Student: A lone tryptophan sits in a loop of the site we are studying on Piso0_001636, a protein from Pichia sorbitophila. The target sequence, possibly a single domain, is: MQESNRFSGKLSKEQVMQNLTDYNAWSSVEEHEACIQGKPTVILTGIPPKKLVGSDQEKQLEWVVPLDIARGELDVGEINCWFSEIERISGHRPGRITLGTQNDDSTIVYYFVHDGIVKPQRN

Our 93-residue minibinder starts as: QRRYRIVPAEALNEYDESRLSPEERRAVRTRAPGAELYAEGFNRAMDLAGGDTLQRVRIRPLNPRLDALRVFARVRTPDGRTRTREFRVERLQ

Modelled complex:
């Protein structure tokens, strides 16, 4: 099956970059090298052409983590590493990031992941 | 401990209709937007019982139009055991 050979697909980061640039008209889409739980990975930034949420600032820089969601699971430690790595790269821990998930049909589906702190456990 | 809310980013999930089949285009055009519905479902799923700590979450869209999502949450209970909670978030009628 061609699906599994080296000619059958692009890296999820490439698909997400193309989707942001070509289909969502983002500007300044850039790659940033990161290390998530010992694995080299890529985190993207870009500027959407209009606010994604009404409370956003105009030309707000957005952080995007590309994933092949068909191939894996995420744990909370990995999600925390995304926020920590962005803080290391940019000097600022964002209030949210965007997941760019590549599905089985090569469609990109985006999710916001909002950072939060749970109240301390009782007892 | 950290808690994350995961919701669809509706503004980014508008499809390029030139890449959809005619059937897909009709289906996308006739569906209600669902960002608030997904957000409520995710928030409920991530609102863990007292003392539970979220370990992992996996999200699987059931179709590219975001009509339904399957979410798997692996949690650690206060007694140290690990459980997997699975739920489905659907667009309300």
């Amino acid at each position: 099956m061609q699906e599994s050979n080296r000619f059958s697909g692009k890296l999820s980061k490439e698909q997400v970059m193309q989707n942001l640039t070509d289909y969502n008209a983002w500007s300044s889409v850039e790659e940033h090298e990161a290390c998530i739980q010992g694995k080299p990975t890529v985190i993207l930034t870009g500027i959407p052409p209009k606010k994604l949420v009404g409370s956003d600032q105009e030309k707000q820089l957005e952080w995007v983590v590309p994933l092949d969601i068909a191939r894996g699971e995420l744990d909370v430690g990995e999600i925390n590493c995304w926020f920590s790595e962005i803080e290391r790269i940019s000097g600022h821990r964002p209030g949210r990031i965007t997941l760019g998930t590549q599905n089985d049909d090569s469609t990109i589906v985006y999710y916001f992941v909002h950072d939060g702190i749970v109240k301390p456990q009782r007892n | 401990q950290r808690r994350y809310r995961i919701v669809p980013a509706e503004a980014l999930n508008e499809y390029d209709e030139s890449r959809l089949s005619p059937e897909e285009r009709r289906a996308v055009r006739t569906r209600a937007p669902g960002a608030e519905l997904y957000a409520e479902g995710f928030n409920r799923a991530m609102d863990l019982a007292g003392g539970d700590t979220l370990q992992r979450v996996r999200i699987r869209p059931l179709n590219p139009r975001l009509d339904a999502l399957r979410v798997f949450a692996r949690v650690r209970t206060p007694d140290g055991r690990t459980r997997t909670r699975e739920f489905r978030v659907e667009r309300l009628q």

Tutor: Every structure and binding effect we discuss is computed, not measured. Each trial makes one mutation in the parent, the best binder so far.

Student: Predict the consequence of Q55W for target engagement.

Tutor: Probably weaker engagement. A polar glutamine in the binder's second strand becomes a bulky aromatic. Neither version has a reliable placement on the target, so contacts cannot explain the drop.

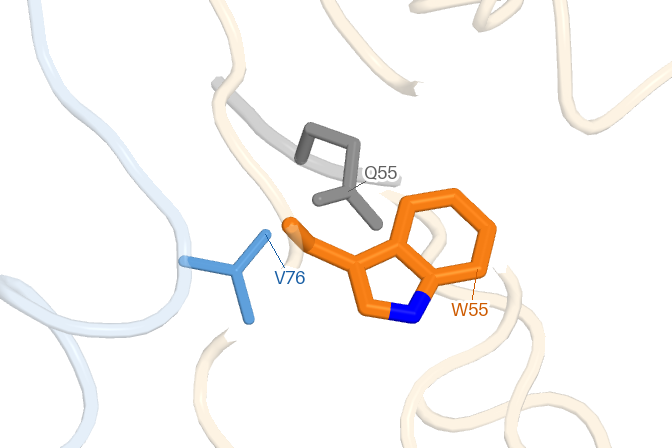
Q55W beside target Val76, with the old side chain in gray, the new one in orange and target residues in blue. Dashes in these pictures mark polar contacts in a single prediction; the text goes by what most predictions agree on, which may be fewer bonds.

Student: Does the R60L variant still hold onto the target as well as the parent?

Tutor: No, it is predicted to hold on less well. Leucine removes a positive charge from the second strand and adds hydrophobic surface, but the binder's position stays uncertain.

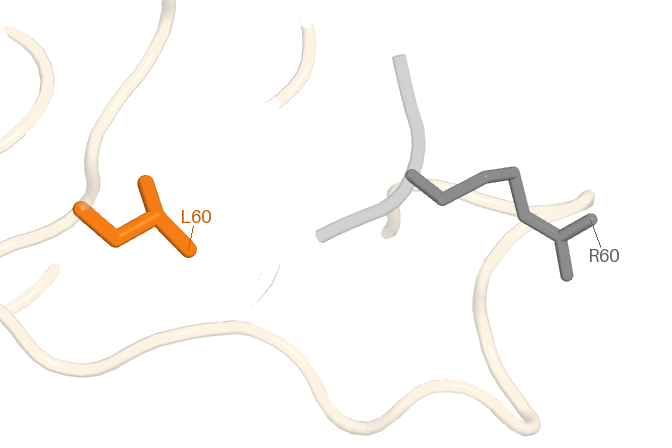
R60L, with the old binder laid onto the new pose and no target residue near enough to draw.

Student: Does R2T retain less affinity than the parent?

Tutor: Yes, its predicted affinity is lower. Threonine generally suits strands, yet putting it in place of this first-strand arginine yields no dependable docking.

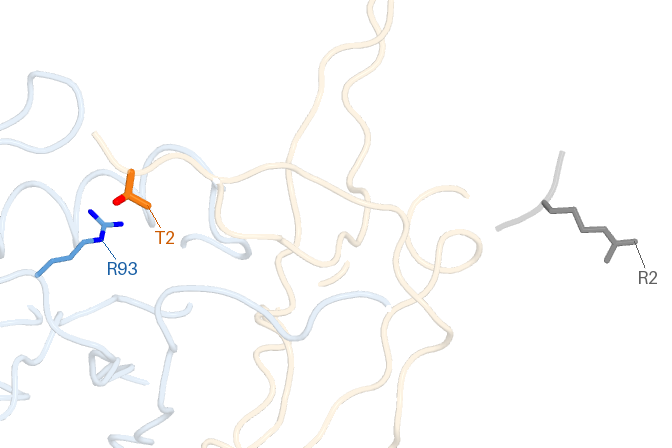
R2T and target Arg93, with the old binder laid onto the new pose.

Student: What do you predict for P61F?

Tutor: Probably weaker engagement. Phenylalanine lifts proline's backbone constraint in the second strand and offers a large ring, but there is no trustworthy interface to interpret.

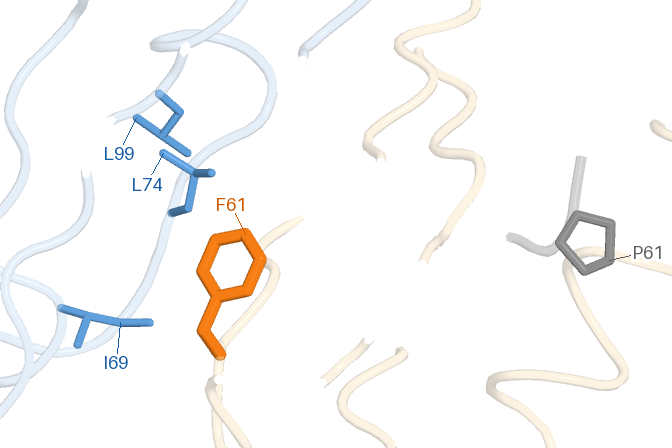
P61F with target Ile69, Leu74 and Leu99, the old binder laid onto the new pose.

Student: Does R2Q hold on as well as the parent?

Tutor: No, less well in the model. Glutamine keeps more of arginine's reach than threonine does, though it too drops the charge. The complex remains unresolved, so I cannot blame a particular lost contact.

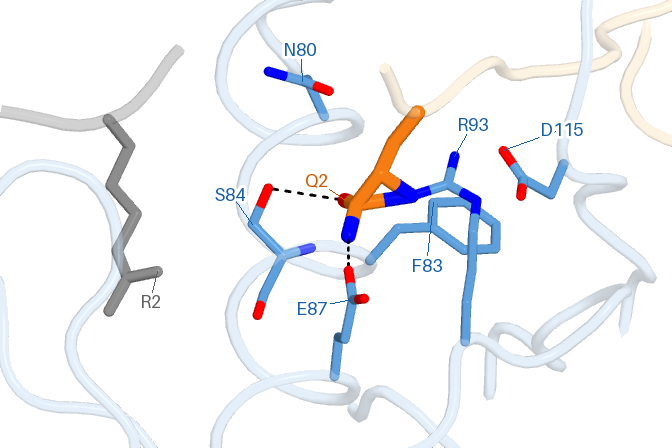
R2Q among target residues including Phe83, Arg93 and Asp115, with the old binder laid onto the new pose.

Student: Does R19F leave the binder with less affinity?

Tutor: Yes, less is expected. A flexible, charged loop residue becomes a hydrophobic ring, with no convincing binding arrangement before or after.

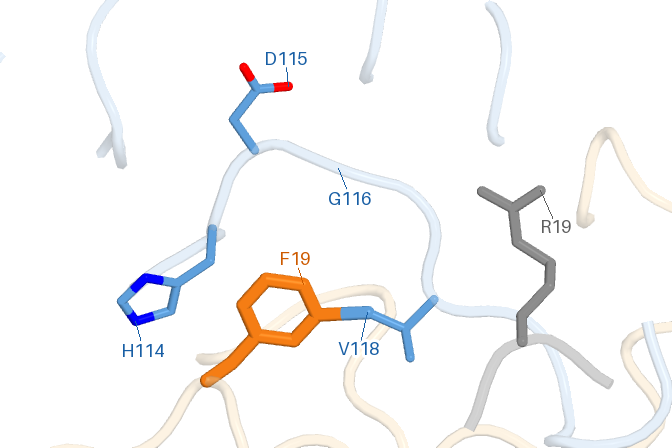
R19F with target His114, Asp115, Gly116 and Val118, the old binder laid onto the new pose.

Student: How should Y4R affect engagement?

Tutor: It probably weakens it. The first strand trades an aromatic ring for a positive charge. Both placements are too uncertain to reveal why that matters.

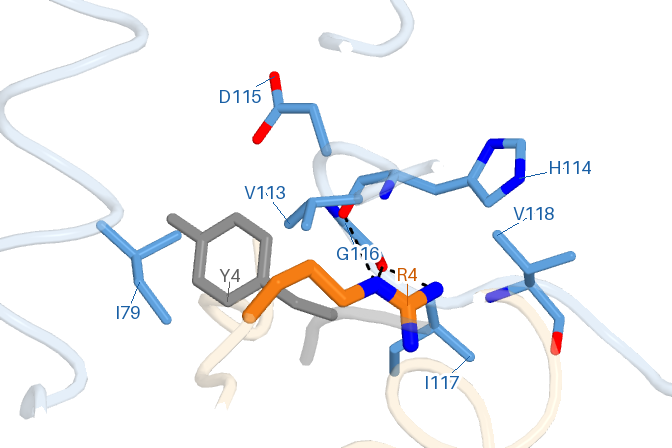
Y4R near target residues including Ile79, Val113 and Asp115.

Student: With L66I, is the hold as good as before?

Tutor: No, the computed hold is weaker. This loop residue stays hydrophobic and only moves its branch closer to the backbone. The binder still has no clear seat on the target.

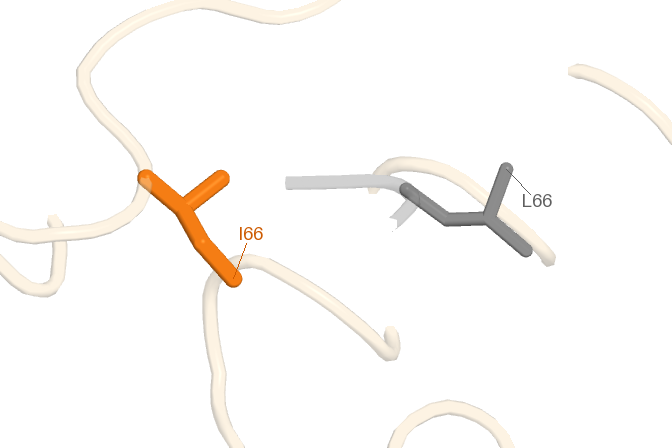
L66I, with the old binder laid onto the new pose and no target residue within drawing range.

Student: Does N13Y retain less affinity than the parent?

Tutor: Yes, according to the prediction. Tyrosine replaces a small amide in the loop after the first strand, again without a credible pose. None of these mutations is kept, so the starting design remains the parent.

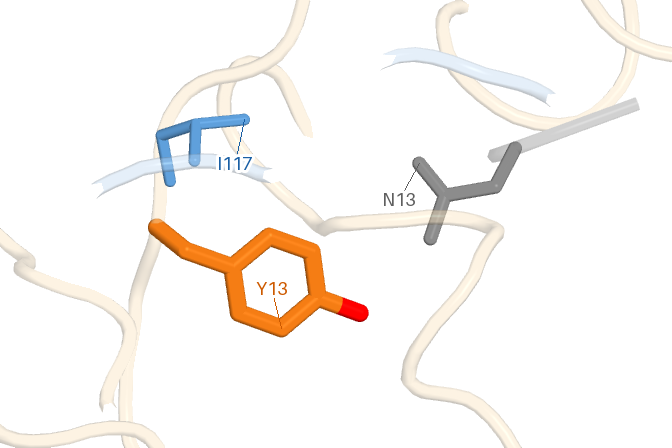
N13Y and target Ile117, with the old binder laid onto the new pose.

Student: Predict the consequence of V7T.

Tutor: Probably much stronger engagement, and it becomes the parent. With valine there was no reliable pose. Now Thr7, in the first strand, pairs backbone to backbone with target Phe112 and hydrogen-bonds to target His114. Threonine has valine's shape with a hydroxyl replacing a methyl, which plausibly suits a histidine neighbor. Still, the whole interface comes into focus at once, so that bond need not be the cause.

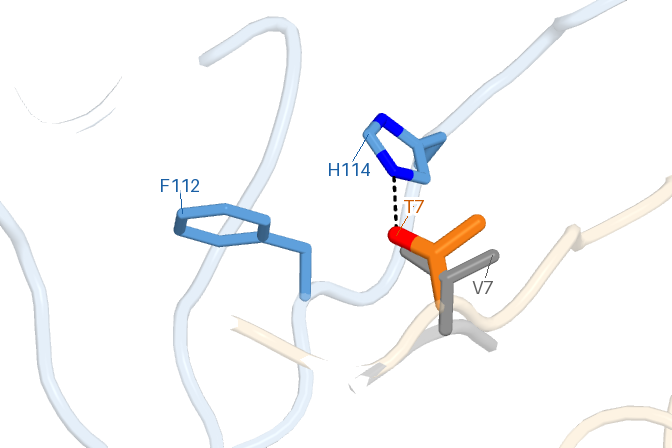
V7T beside target Phe112 and His114.

Student: Does A9Y hold onto the target as well as this new parent?

Tutor: No, it is predicted to hold on far less well. Binder Ala9, in the loop just past the first strand, makes a backbone hydrogen bond with target Tyr110 and nestles against Tyr110, Tyr111 and Phe112. With tyrosine there, the model can no longer place the binder confidently. I infer that a methyl fits against this aromatic stretch, while another ring crowds it and prevents the backbones from meeting.

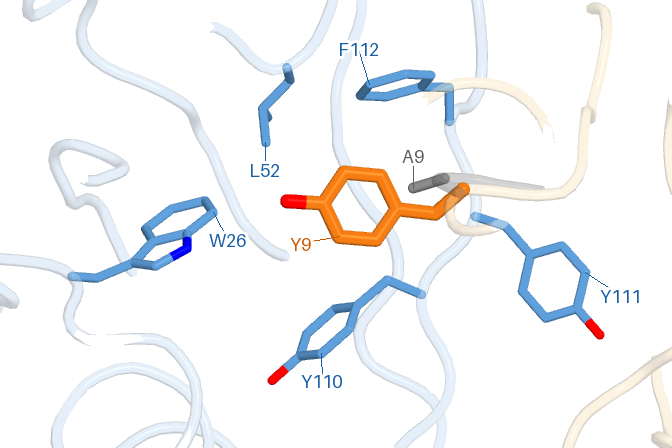
A9Y with target Trp26, Leu52, Tyr110, Tyr111 and Phe112.

Student: Does N13D retain less affinity?

Tutor: Yes, far less in the prediction. The binder's Asn13 rests against target Tyr110 and hydrogen-bonds to its backbone. Aspartate keeps no consistent contact, and the binder shifts position. The side chains are nearly the same size, but asparagine can donate a hydrogen bond and charged aspartate cannot. A compact, neutral donor may be what this spot needs.

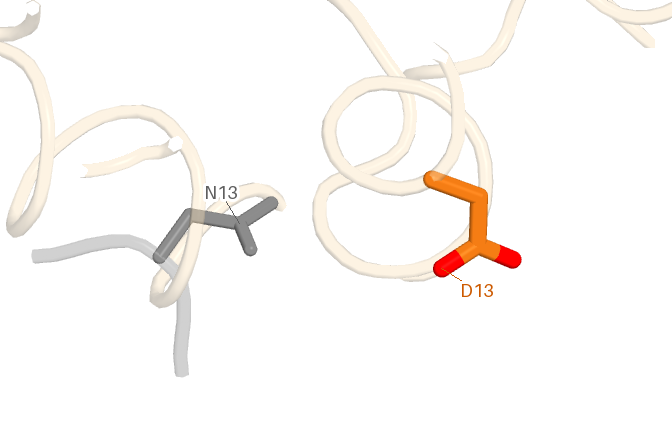
N13D, with the old binder laid onto the new pose and no target residue close enough to show.

Student: What is the likely effect of I6R?

Tutor: Much weaker engagement, probably. Ile6, in the binder's first strand, lies against target Tyr111 and Val113, and with arginine the well-defined pose disappears. A branched hydrocarbon suits both the strand and those neighbors. Arginine presumably sacrifices that fit and brings a charge that is costly to bury.

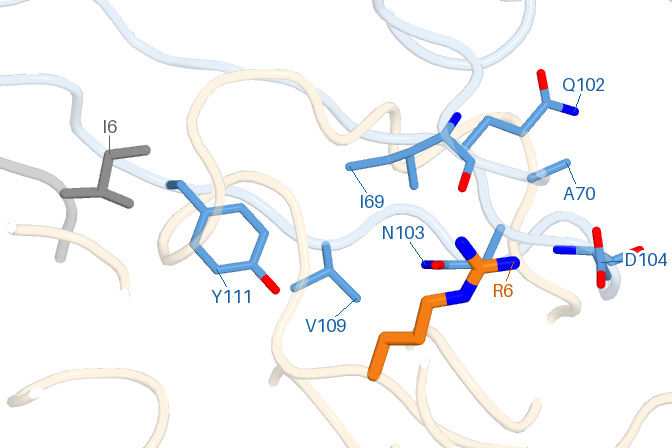
I6R near target residues including Val109 and Tyr111, with the variant laid onto the earlier design's pose.

Student: Does D47P hold on as well as before?

Tutor: No, the modelled hold is far weaker. Binder Asp47 has no persistent contact with the target, yet proline leaves the docking uncertain. This position is in the binder's first helix, and proline lacks the backbone NH that helices use for hydrogen bonding. The likely damage is to the fold that supports the interface.

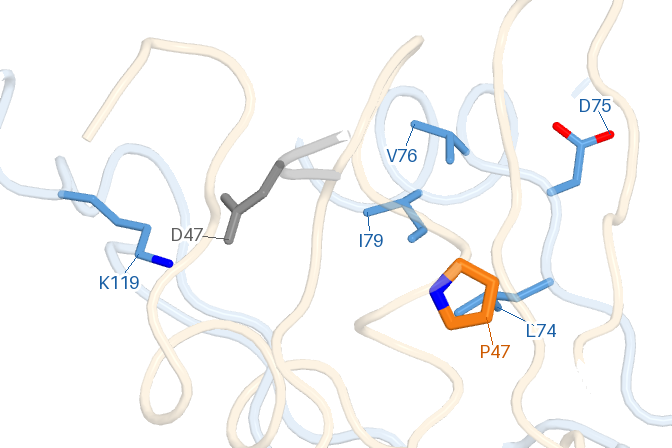
D47P with target residues including Leu74, Val76 and Ile79, the variant laid onto the earlier design's pose.

Student: On the parent carrying V7T, does Y4R retain less affinity?

Tutor: Yes, far less is predicted, and this time the parent's contacts suggest why. Binder Tyr4 sits against target Val76, Ile79, Asn80, Phe83, Val113 and Asp115, and hydrogen-bonds to Asn80. Its ring covers a largely hydrophobic patch where a helix meets a strand. Arginine gives no reliable pose, apparently unable to replace that packing even with Asp115 nearby.

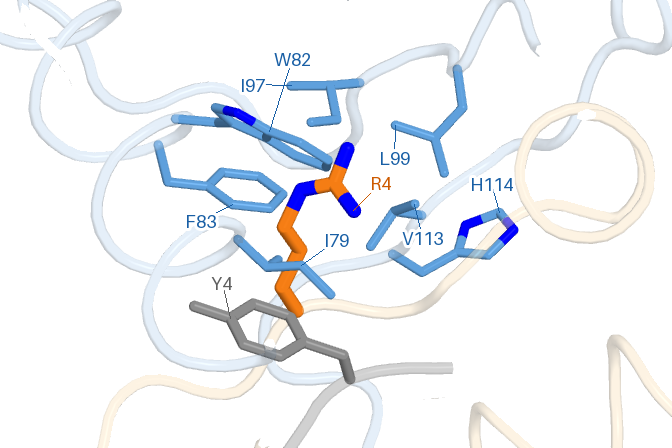
Y4R with target residues including Ile79, Phe83 and Val113, the variant laid onto the earlier design's pose.

Student: Predict the consequence of R56S.

Tutor: Probably stronger engagement, and it joins V7T in the parent. Arg56, in the binder's second strand, formed salt bridges with target Glu73 and Asp75. Serine gives those up but still touches Glu73 and hydrogen-bonds to it. Elsewhere, binder Tyr15 gains packing against target Thr107, while binder Arg19 and Arg31 gain hydrogen bonds to the backbones of target Asp22 and Thr107, respectively. Perhaps the shorter side chain lets the binder settle differently. Exposed salt bridges often contribute little, because water competes for the charges.

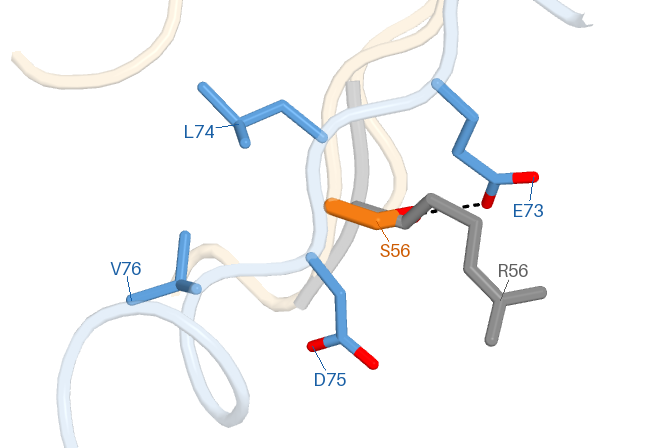
R56S beside target Glu73, Leu74, Asp75 and Val76.

Student: Does R2E still hold on as well as the parent?

Tutor: Yes, about as well in the model, so the parent stays. Binder Arg2 forms a salt bridge with target Asp115 but also presses against the like-charged target Arg93. Glutamate makes no lasting contact, so losing an attraction and a repulsion together may cancel out. Binder Arg3 also lets go of target Val118, and the recently gained contacts with Thr107 vanish, which cautions against crediting them for the serine result.

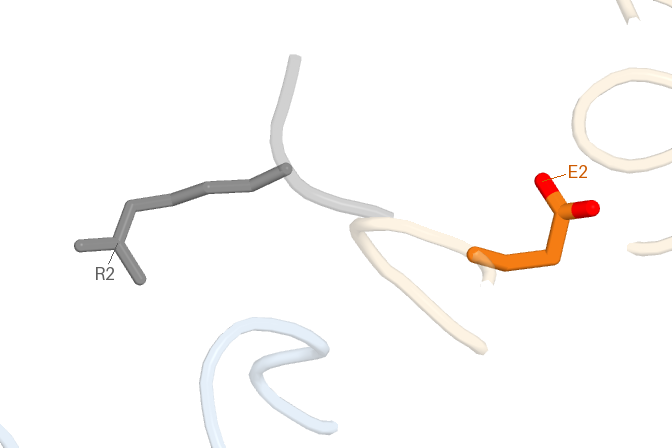
R2E, with the old binder laid onto the new pose and no target residue near enough to draw.

Student: Does T7L retain less affinity than the parent?

Tutor: No, its predicted affinity is about the same, and the parent is unchanged. Leu7 preserves the backbone pairing with target Phe112 and leans on His114 instead of hydrogen-bonding to it, while binder Arg5 loses its packing against that histidine. So the hydroxyl is dispensable in this parent, perhaps because leucine's longer reach supplies packing instead. The contacts do not explain why valine fared so much worse in the starting design.

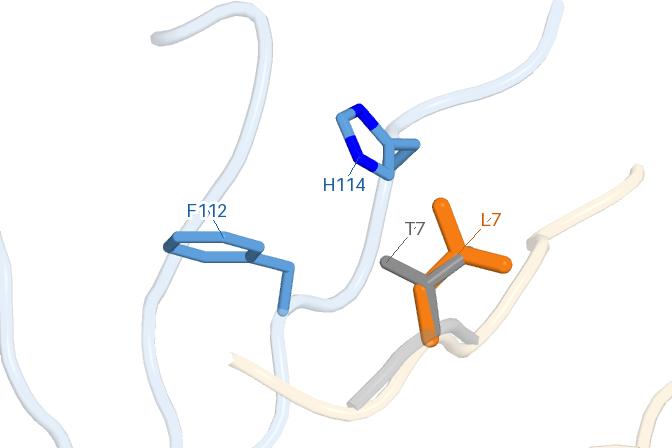
T7L beside target Phe112 and His114.

Student: Which design comes out best overall?

Tutor: The one carrying V7T and R56S, which has a confident modelled interface and is predicted to bind far better than the start: QRRYRITPAEALNEYDESRLSPEERRAVRTRAPGAELYAEGFNRAMDLAGGDTLQSVRIRPLNPRLDALRVFARVRTPDGRTRTREFRVERLQ

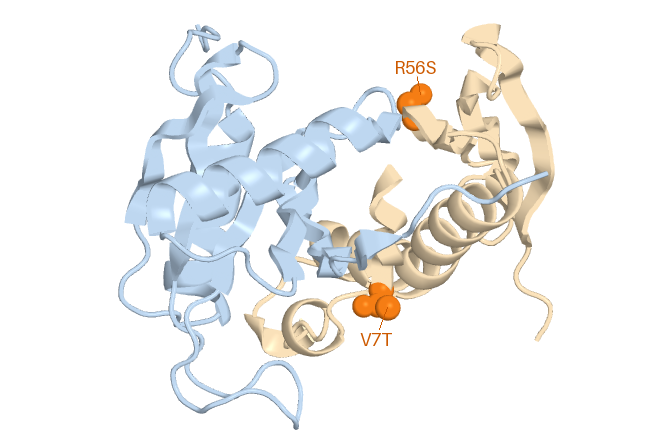
The final complex, with the target in pale blue, the binder in pale orange and the side chains changed by V7T and R56S as orange spheres.

Student: What does this target want from a binder?

Tutor: The predictions favor backbone pairing along two stretches. Binder Arg3, Arg5, Thr7 and Ala9 pair with target Gly116, His114, Phe112 and Tyr110, while binder Gln55, Val57 and Ile59 pair with target Val76, Leu74 and Gly72.

Among the binder's side chains, they favor an aromatic at position 4 for the patch around target Ile79 and Phe83, a branched hydrophobe at 6, something small at 9 and a neutral amide at 13. Position 7 accepts threonine or leucine beside target His114, and serine beats arginine at 56, next to target Glu73. Position 2 tolerates charge reversal in the docked design, although threonine and glutamine fared worse at the start.

The model also puts binder Leu12 against that lone tryptophan, target Trp26, and binder Tyr15 and Leu20 against target Tyr23, though no trial tests those positions. The changes to avoid, on these predictions, are arginine at 4 or 6, a bulky ring at 9, a negative charge at 13 and proline at 47 in the supporting helix.